The surface that this nanobody covered was a patch of strands and loops, edged by a short helix, on CDGSH iron-sulfur domain-containing protein 3, mitochondrial-like, from Eumetazoa. All structures and outcomes described here came from computation, and none was measured in an experiment.

Target sequence: MTSLLVKAVRQSRAQLPVIRVVRGFCSPLVAAKAPMQVELKADKKYSWCSCGRSKKQPFCDGSHKGSGMSPHRFRLEEEIPEAFLCCCKQTSTPPFCDGTHATEKVQSAEIGKPL

Starting nanobody (VHH, 122 residues): EVQVVESGGGLVQPGGSLRLSCAASGFSSTYRILTIGWYRQAPGNQHERVAIIYANGYAEYPDSVKGRFTISRDNAKNTGYLQMNSLKSEDTAVYYCATLLIRSPDDENLYWGQGTQVTVSS

Here is the predicted structure of the unmutated complex.
């Protein structure tokens, strides 16, 4: 199994910034198999739950602590009255749904478990 | 400057078809269109989403149009389409396209077109 921790040595970059912060990456849990429609206001700070553990999906409630993951924080210049935020936590474009929830891999997954 | 332009509206008889287009332009190649959504608003009503298509091509529809409307996208042309079949008088509305453009998690914006009128009457 490929370790995310050790691959830093494969790069000839001047620094190894991921060595001391990459301890093991927990896979996000599938919190739901469909995105959640929300109203997003302009100039408001949001914290999207990246780990799938929040009881207040799609937003962070602090449950990420100890998971090795941090919430995705964002702020919009203009409001989005009907946004679809990812709750399967497998989107390539956090916090927004990109349709990944509809794949067979996500649809066959168990809620509360990683893929 | 980002522009979103709808076209394809018009007058059609009940049971007829129309194809709407939504062309997005005026952004650098570092951006991509994440979602394209079609909305409609008839006088006196709140707006209603009638279709959305995600980056991976998955589409969703409300029950009011499911089976009659089909959204698609051509990413090479930055254009979305709404094929509307079996049109009813209840489908009469101004139809708006909204595109969500993204470059990075903190650089995303929703852009709306000006609307195109669809009228279904005999």
């Amino acid at each position: 199994m490929t370790s995310l921790l050790v691959k830093a040595v494969r790069q000839s970059r001047a620094q190894l910034p991921v060595i001391r912060v990459v301890r093991g990456f927990c896979s996000p849990l599938v919190a739901a198999k469909a995105p959640m429609q929300v109203e997003l206001k302009a100039d408001k700070k949001y914290s999207w739950c990246s780990c799938g553990r929040s009881k207040k999906q799609p937003f962070c409630d602090g449950s990420h602590k100890g998971s090795g993951m941090s919430p995705h924080r964002f702020r919009l210049e203009e409001e989005i009255p009907e946004a679809f935020l990812c709750c399967c936590k497998q989107t390539s474009t956090p916090p927004f749904c990109d349709g990944t929830h509809a794949t067979e891999k996500v649809q066959s997954a168990e809620i509360g478990k990683p893929l | 400057e980002v522009q979103v332009v709808e076209s394809g509206g018009g007058l059609v008889q009940p049971g007829g078809s129309l194809r709407l287009s939504c062309a997005a332009s005026g952004f650098s190649s570092t951006y991509r269109i994440l979602t394209i959504g079609w909305y409609r608003q008839a006088p006196g009503n709140q707006h209603e989403r009638v279709a959305i298509i995600y980056a991976n091509g998955y589409a969703e529809y409300p029950d009011s149009v499911k089976g009659r409307f089909t959204i698609s996208r051509d990413n090479a042309k930055n254009t979305g389409y709404l094929q509307m079949n079996s049109l009813k008088s209840e489908d009469t509305a101004v139809y708006y396209c909204a595109t969500l453009l993204i470059r990075s998690p903190d650089d995303e914006n929703l852009y709306w077109g000006q609307g195109t009128q669809v009228t279904v009457s005999s």

Residues were numbered sequentially along each chain, not by an antibody scheme. Each variant was built on the best design so far and compared with it.

The first variant carried R32H, which replaced a long, positive side chain in the binder's CDR1 with a compact imidazole. The starting design had no reliable placement on the target, so no partners could be assigned to Arg32 or any other binder residue. Computed binding stayed about the same. The placement remained uncertain, and the mutation was not kept.

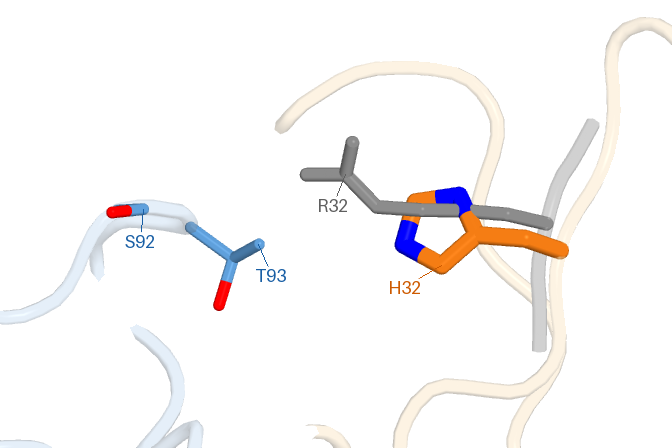
R32H is shown with target Ser92 and Thr93, with the old side chain in gray, the new one in orange and target residues in blue. These views use one predicted model apiece and draw its polar contacts as dashes; the text goes by what most predictions agree on, which may be fewer bonds.

Y54L exchanged the aromatic Tyr54 of CDR2 for a branched aliphatic residue. This variant ranked lower. It had no dependable pose either, so a preference for a ring at this position was only a tentative inference.

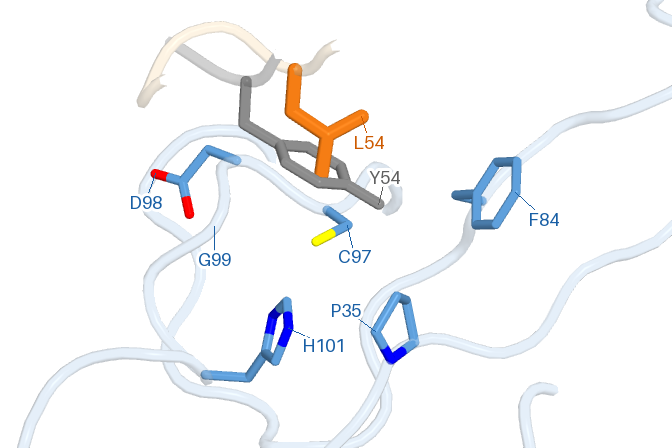
Y54L is shown with target Pro35, Phe84, Cys97, Asp98, Gly99 and His101.

A55R and N56F together put a positive charge and an aromatic ring in place of two small CDR2 residues. The pair was predicted to destabilize the complex. The added bulk may have suited the loop poorly, but there were no trustworthy contacts to check, and the two effects could not be separated.

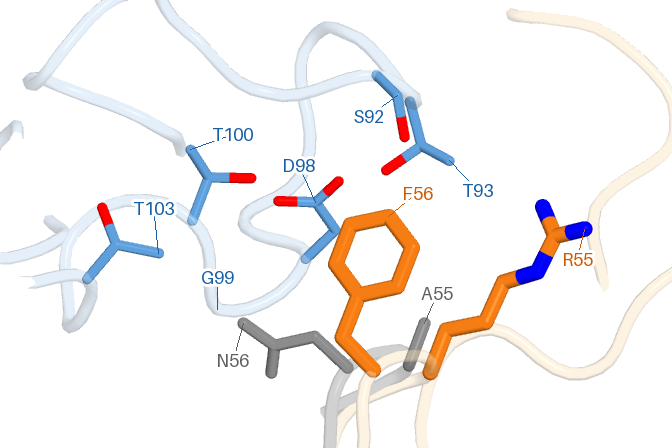
A55R and N56F appear with target Ser92, Thr93, Asp98, Gly99, Thr100 and Thr103.

N56H gave the binder's Asn56 position an imidazole, while L100V shortened a hydrophobic side chain in CDR3. Computed binding went down. With the nanobody's position still unresolved, neither mutation could be singled out.

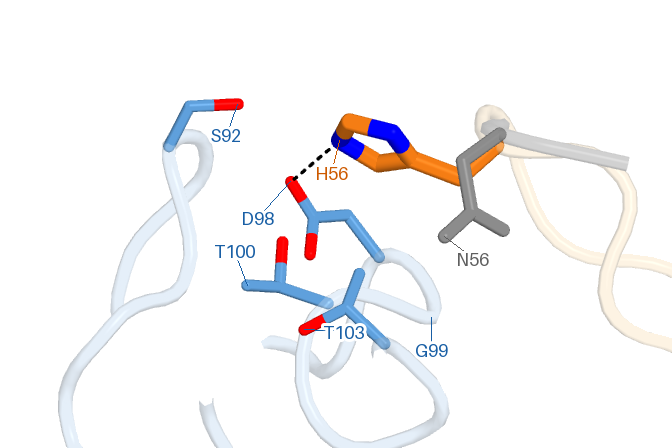
N56H is drawn with target Ser92, Asp98, Gly99, Thr100 and Thr103.

R32N removed a charge from CDR1, and the accompanying Y54I replaced the CDR2 tyrosine with a beta-branched residue. The combination ranked lower and gave no clear pose. This echoed the result with leucine at position 54, although R32N could also have contributed.

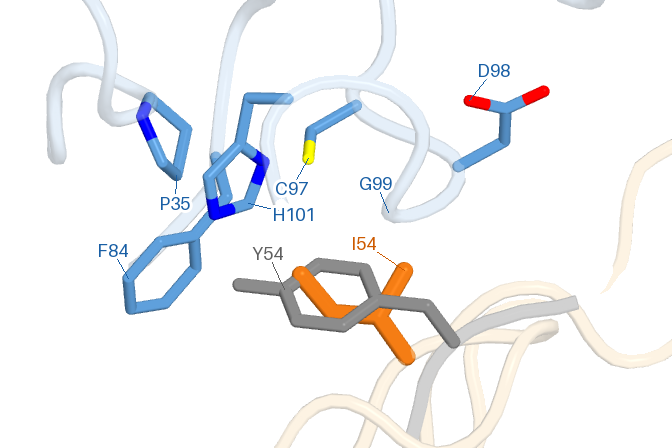
Y54I appears with target Pro35, Phe84, Cys97, Asp98, Gly99 and His101.

L110V trimmed Leu110, near the end of CDR3, by one carbon. The ranking was essentially unchanged, and the interface remained undefined. The position seemed to tolerate either hydrophobic residue, and leucine was retained.

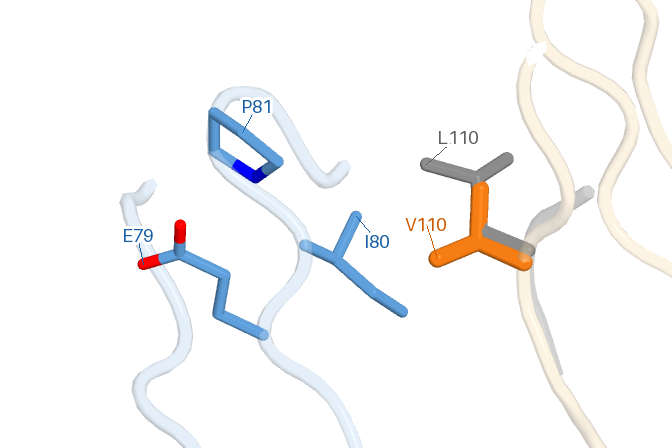
L110V is shown with target Glu79, Ile80 and Pro81.

Y54S kept a hydroxyl at binder position 54 but removed the ring that had carried it. The mutation was predicted to destabilize the complex. No contacts could be read with confidence, but a small polar group was apparently no substitute for tyrosine.

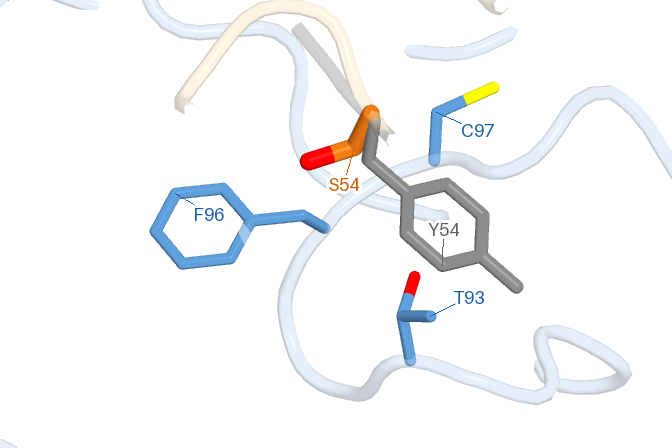
Y54S is shown with target Thr93, Phe96 and Cys97, with the earlier binder superimposed on the variant's pose.

L34R made a hydrophobic CDR1 residue positive, and P105S freed the CDR3 backbone from a proline's constraint. Together they lowered computed binding. Either the lost hydrophobic surface or the added flexibility could have been responsible, and the uncertain model did not distinguish them.

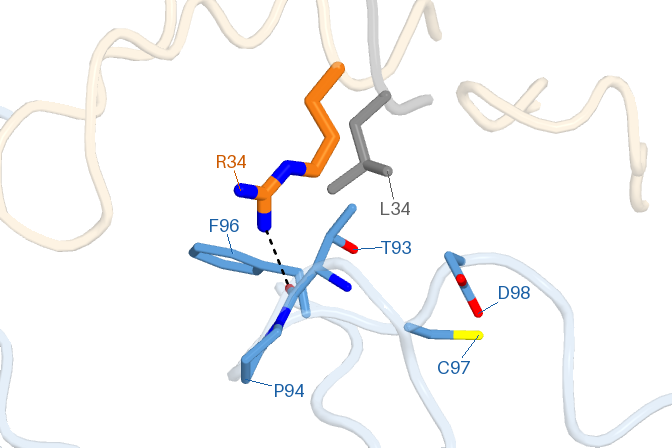
L34R appears with target Thr93, Pro94, Phe96, Cys97 and Asp98.

I52V and L100V each took one carbon from a hydrophobic side chain, in CDR2 and CDR3 respectively. The variant ranked lower, again without a settled pose. Both variants containing L100V had now fallen behind, which cast suspicion on valine there without isolating its effect.

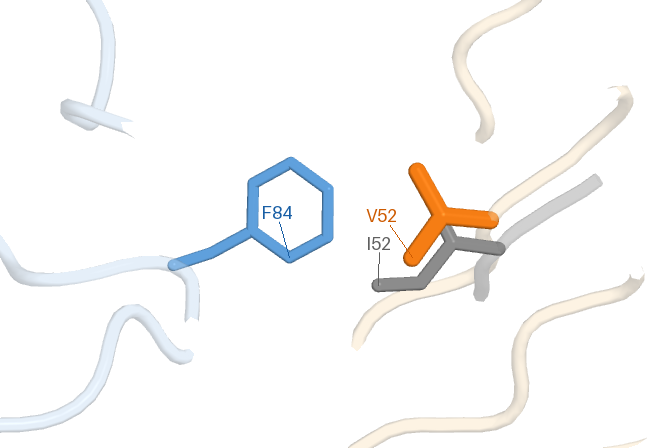
I52V is drawn with target Phe84.

N56Q lengthened the binder's Asn56 amide by a methylene, and L100M swapped its Leu100 for an unbranched hydrophobic residue. Predicted stability held about level. There was no reliable interface to interpret, though both mutations largely preserved the original chemistry. Neither was carried forward.

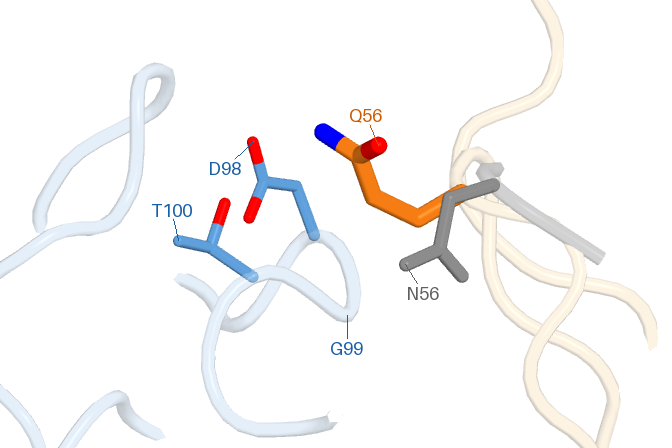
N56Q is shown with target Asp98, Gly99 and Thr100, with the earlier binder overlaid on the variant's pose.

N56D turned the same CDR2 amide into a carboxylate of nearly identical shape. Computed binding dropped. The negative charge or the loss of a hydrogen-bond donor was the likely cause, although the pose was too uncertain to identify a partner. The starting nanobody was still the best design so far.

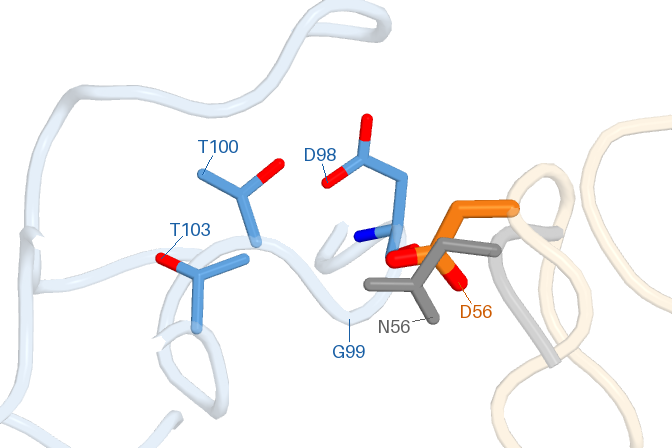
N56D appears with target Asp98, Gly99, Thr100 and Thr103.

Y54F removed the hydroxyl from the binder's Tyr54, whose partners were unknown, and left the ring intact. This variant ranked far higher and became the best design so far. The nanobody now took a well-defined position, with its Phe54 resting against target Phe84, Cys97, Asp98 and Gly99.

A flat, nonpolar ring suited a surface formed by another phenylalanine, a cysteine and the backbone around a glycine. The tyrosine hydroxyl had probably crowded this site or been buried without a good hydrogen bond. Leucine, isoleucine and serine had all appeared in variants ranked below the tyrosine design, which suggested that the site favored an aromatic face without a polar tip.

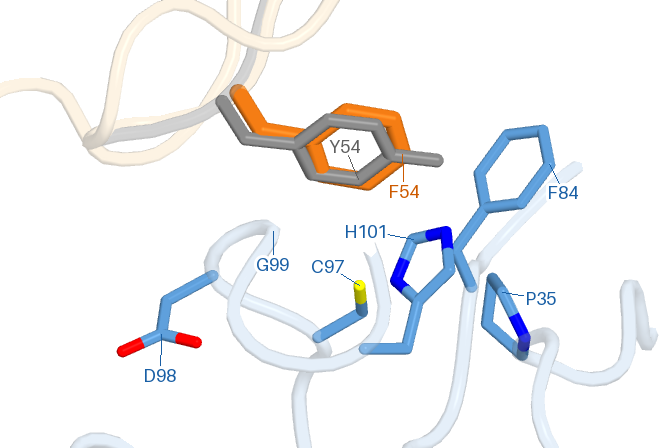
Y54F is shown with target Pro35, Phe84, Cys97, Asp98, Gly99 and His101.

F54P put proline in place of the binder ring that lay against target Phe84 and the stretch from Cys97 to Gly99. Computed binding fell sharply, and the nanobody could no longer be placed reliably. Proline offered no aromatic surface and may also have distorted CDR2. Phe54 was kept.

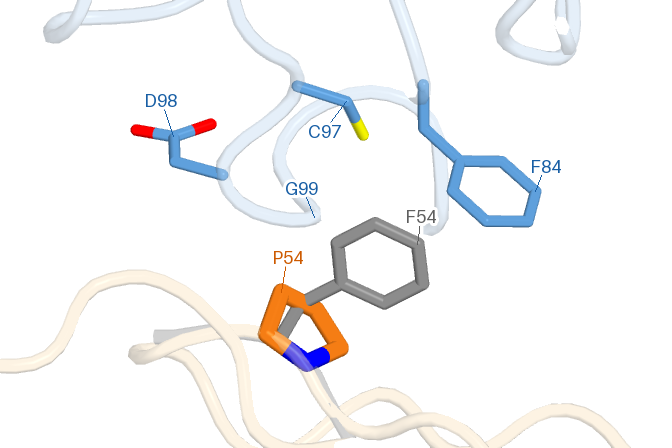
F54P is drawn with target Phe84, Cys97, Asp98 and Gly99, with the variant superimposed on the earlier design's pose.

L100K introduced a positive charge in CDR3 where Leu100 had leaned on target Phe96. It was predicted to destabilize the complex and was set aside. Lys100 only grazed target Ile80, Glu82 and Ala83, and it formed no salt bridge with the glutamate. The binder's Leu110 also lost its contact with target Ile80. The mutation seemed to give up hydrophobic packing without earning a polar interaction in return.

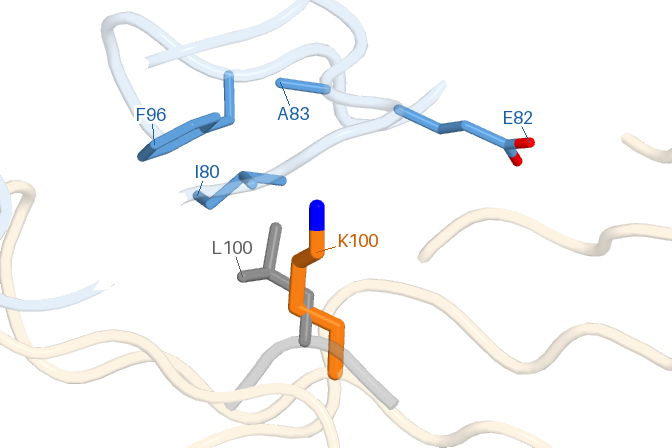
L100K appears with target Ile80, Glu82, Ala83 and Phe96.

P105Q and N109R were made together in CDR3. Pro105 had only brushed target His72 and Pro94, and Asn109 had no lasting contact with the target. Computed binding went up, and both mutations joined Y54F in the best design so far.

Arg109 formed a salt bridge with target Glu77, whereas Gln105 found no consistent partner. Elsewhere, a hydrogen bond between the binder's framework Arg49 and target Gln37 was lost. A long, positive side chain reaching an acidic loop was a plausible source of the gain, but removing the proline could also have helped CDR3 adjust, and neither mutation was tested alone.

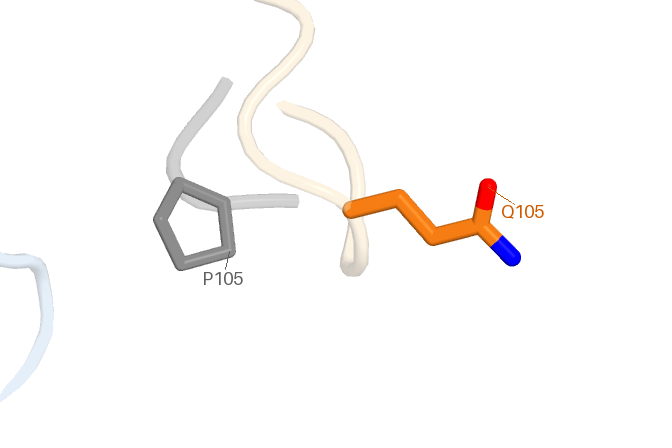
P105Q is shown with the earlier binder overlaid on the variant's pose, with no target residue near enough to be drawn.

E108A cut the CDR3 residue Glu108, which had lain against target Leu76 and Phe96, down to a methyl group. The mutation was predicted to stabilize the complex and was carried forward. Ala108 still touched Phe96, and contacts shifted along the loop. The binder's Ile102 exchanged target Thr93 for Phe96, while its Leu100 lost contact with that ring. Its Gln105 now made hydrogen bonds to target His72 and the backbone of Arg73.

A carboxylate had probably been a poor match for two hydrophobic side chains, especially so near the target's acidic loop. The benefit could have come from removing that charge, from the rearranged contacts, or from both.

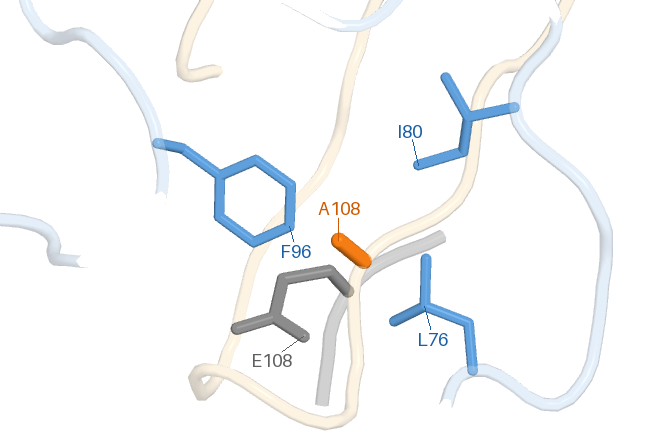
E108A is drawn with target Leu76, Ile80 and Phe96.

The best design overall combined Y54F, P105Q, E108A and N109R. It ranked far higher than the starting nanobody, and its interface was predicted with confidence.

Final sequence: EVQVVESGGGLVQPGGSLRLSCAASGFSSTYRILTIGWYRQAPGNQHERVAIIFANGYAEYPDSVKGRFTISRDNAKNTGYLQMNSLKSEDTAVYYCATLLIRSQDDARLYWGQGTQVTVSS

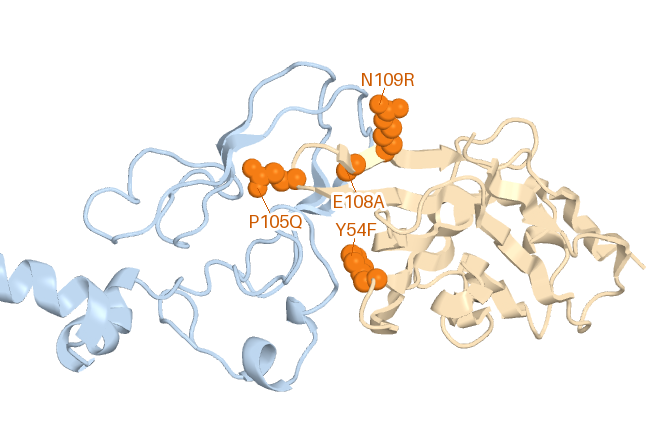
The whole final complex is shown with the target in pale blue, the binder in pale orange and the side chains that differ from the start as orange spheres.

Above all, the predictions favored phenylalanine at binder position 54, set against target Phe84 and Cys97 to Gly99. Other CDR2 residues surrounded that contact. Ile52 also met target Phe84, Asn56 made hydrogen bonds to the backbone of target Asp98 and Gly99, and Tyr58 rested on target His101 and Ala102 in the helix. A second hydrophobic center, target Phe96, was covered by the binder's Leu34, Ile102 and Ala108, with a small, uncharged residue preferred to glutamate at 108.

Around these centers, the models favored complementary polar groups. The binder's Arg109 paired with target Glu77 and Glu78, while its Gln105 and Asp106 made hydrogen bonds along the target segment from His72 to Arg75. Framework Tyr39 and Arg49 engaged target Glu82 through a hydrogen bond and a salt bridge, respectively. Binder positions 39, 49, 58, 102 and 106 were never varied, so their roles rested on modelled contacts alone.

The predictions argued against tyrosine or the nonaromatic residues tried at binder position 54, aspartate at 56 and lysine at 100. Arginine at 34, bulky residues at 55 and 56, and valine at 52 or 100 were disfavored less certainly, having appeared only in pairs. The favored binder presented nonpolar side chains to target Phe84 and Phe96 and directed its positive charges toward the neighboring glutamates.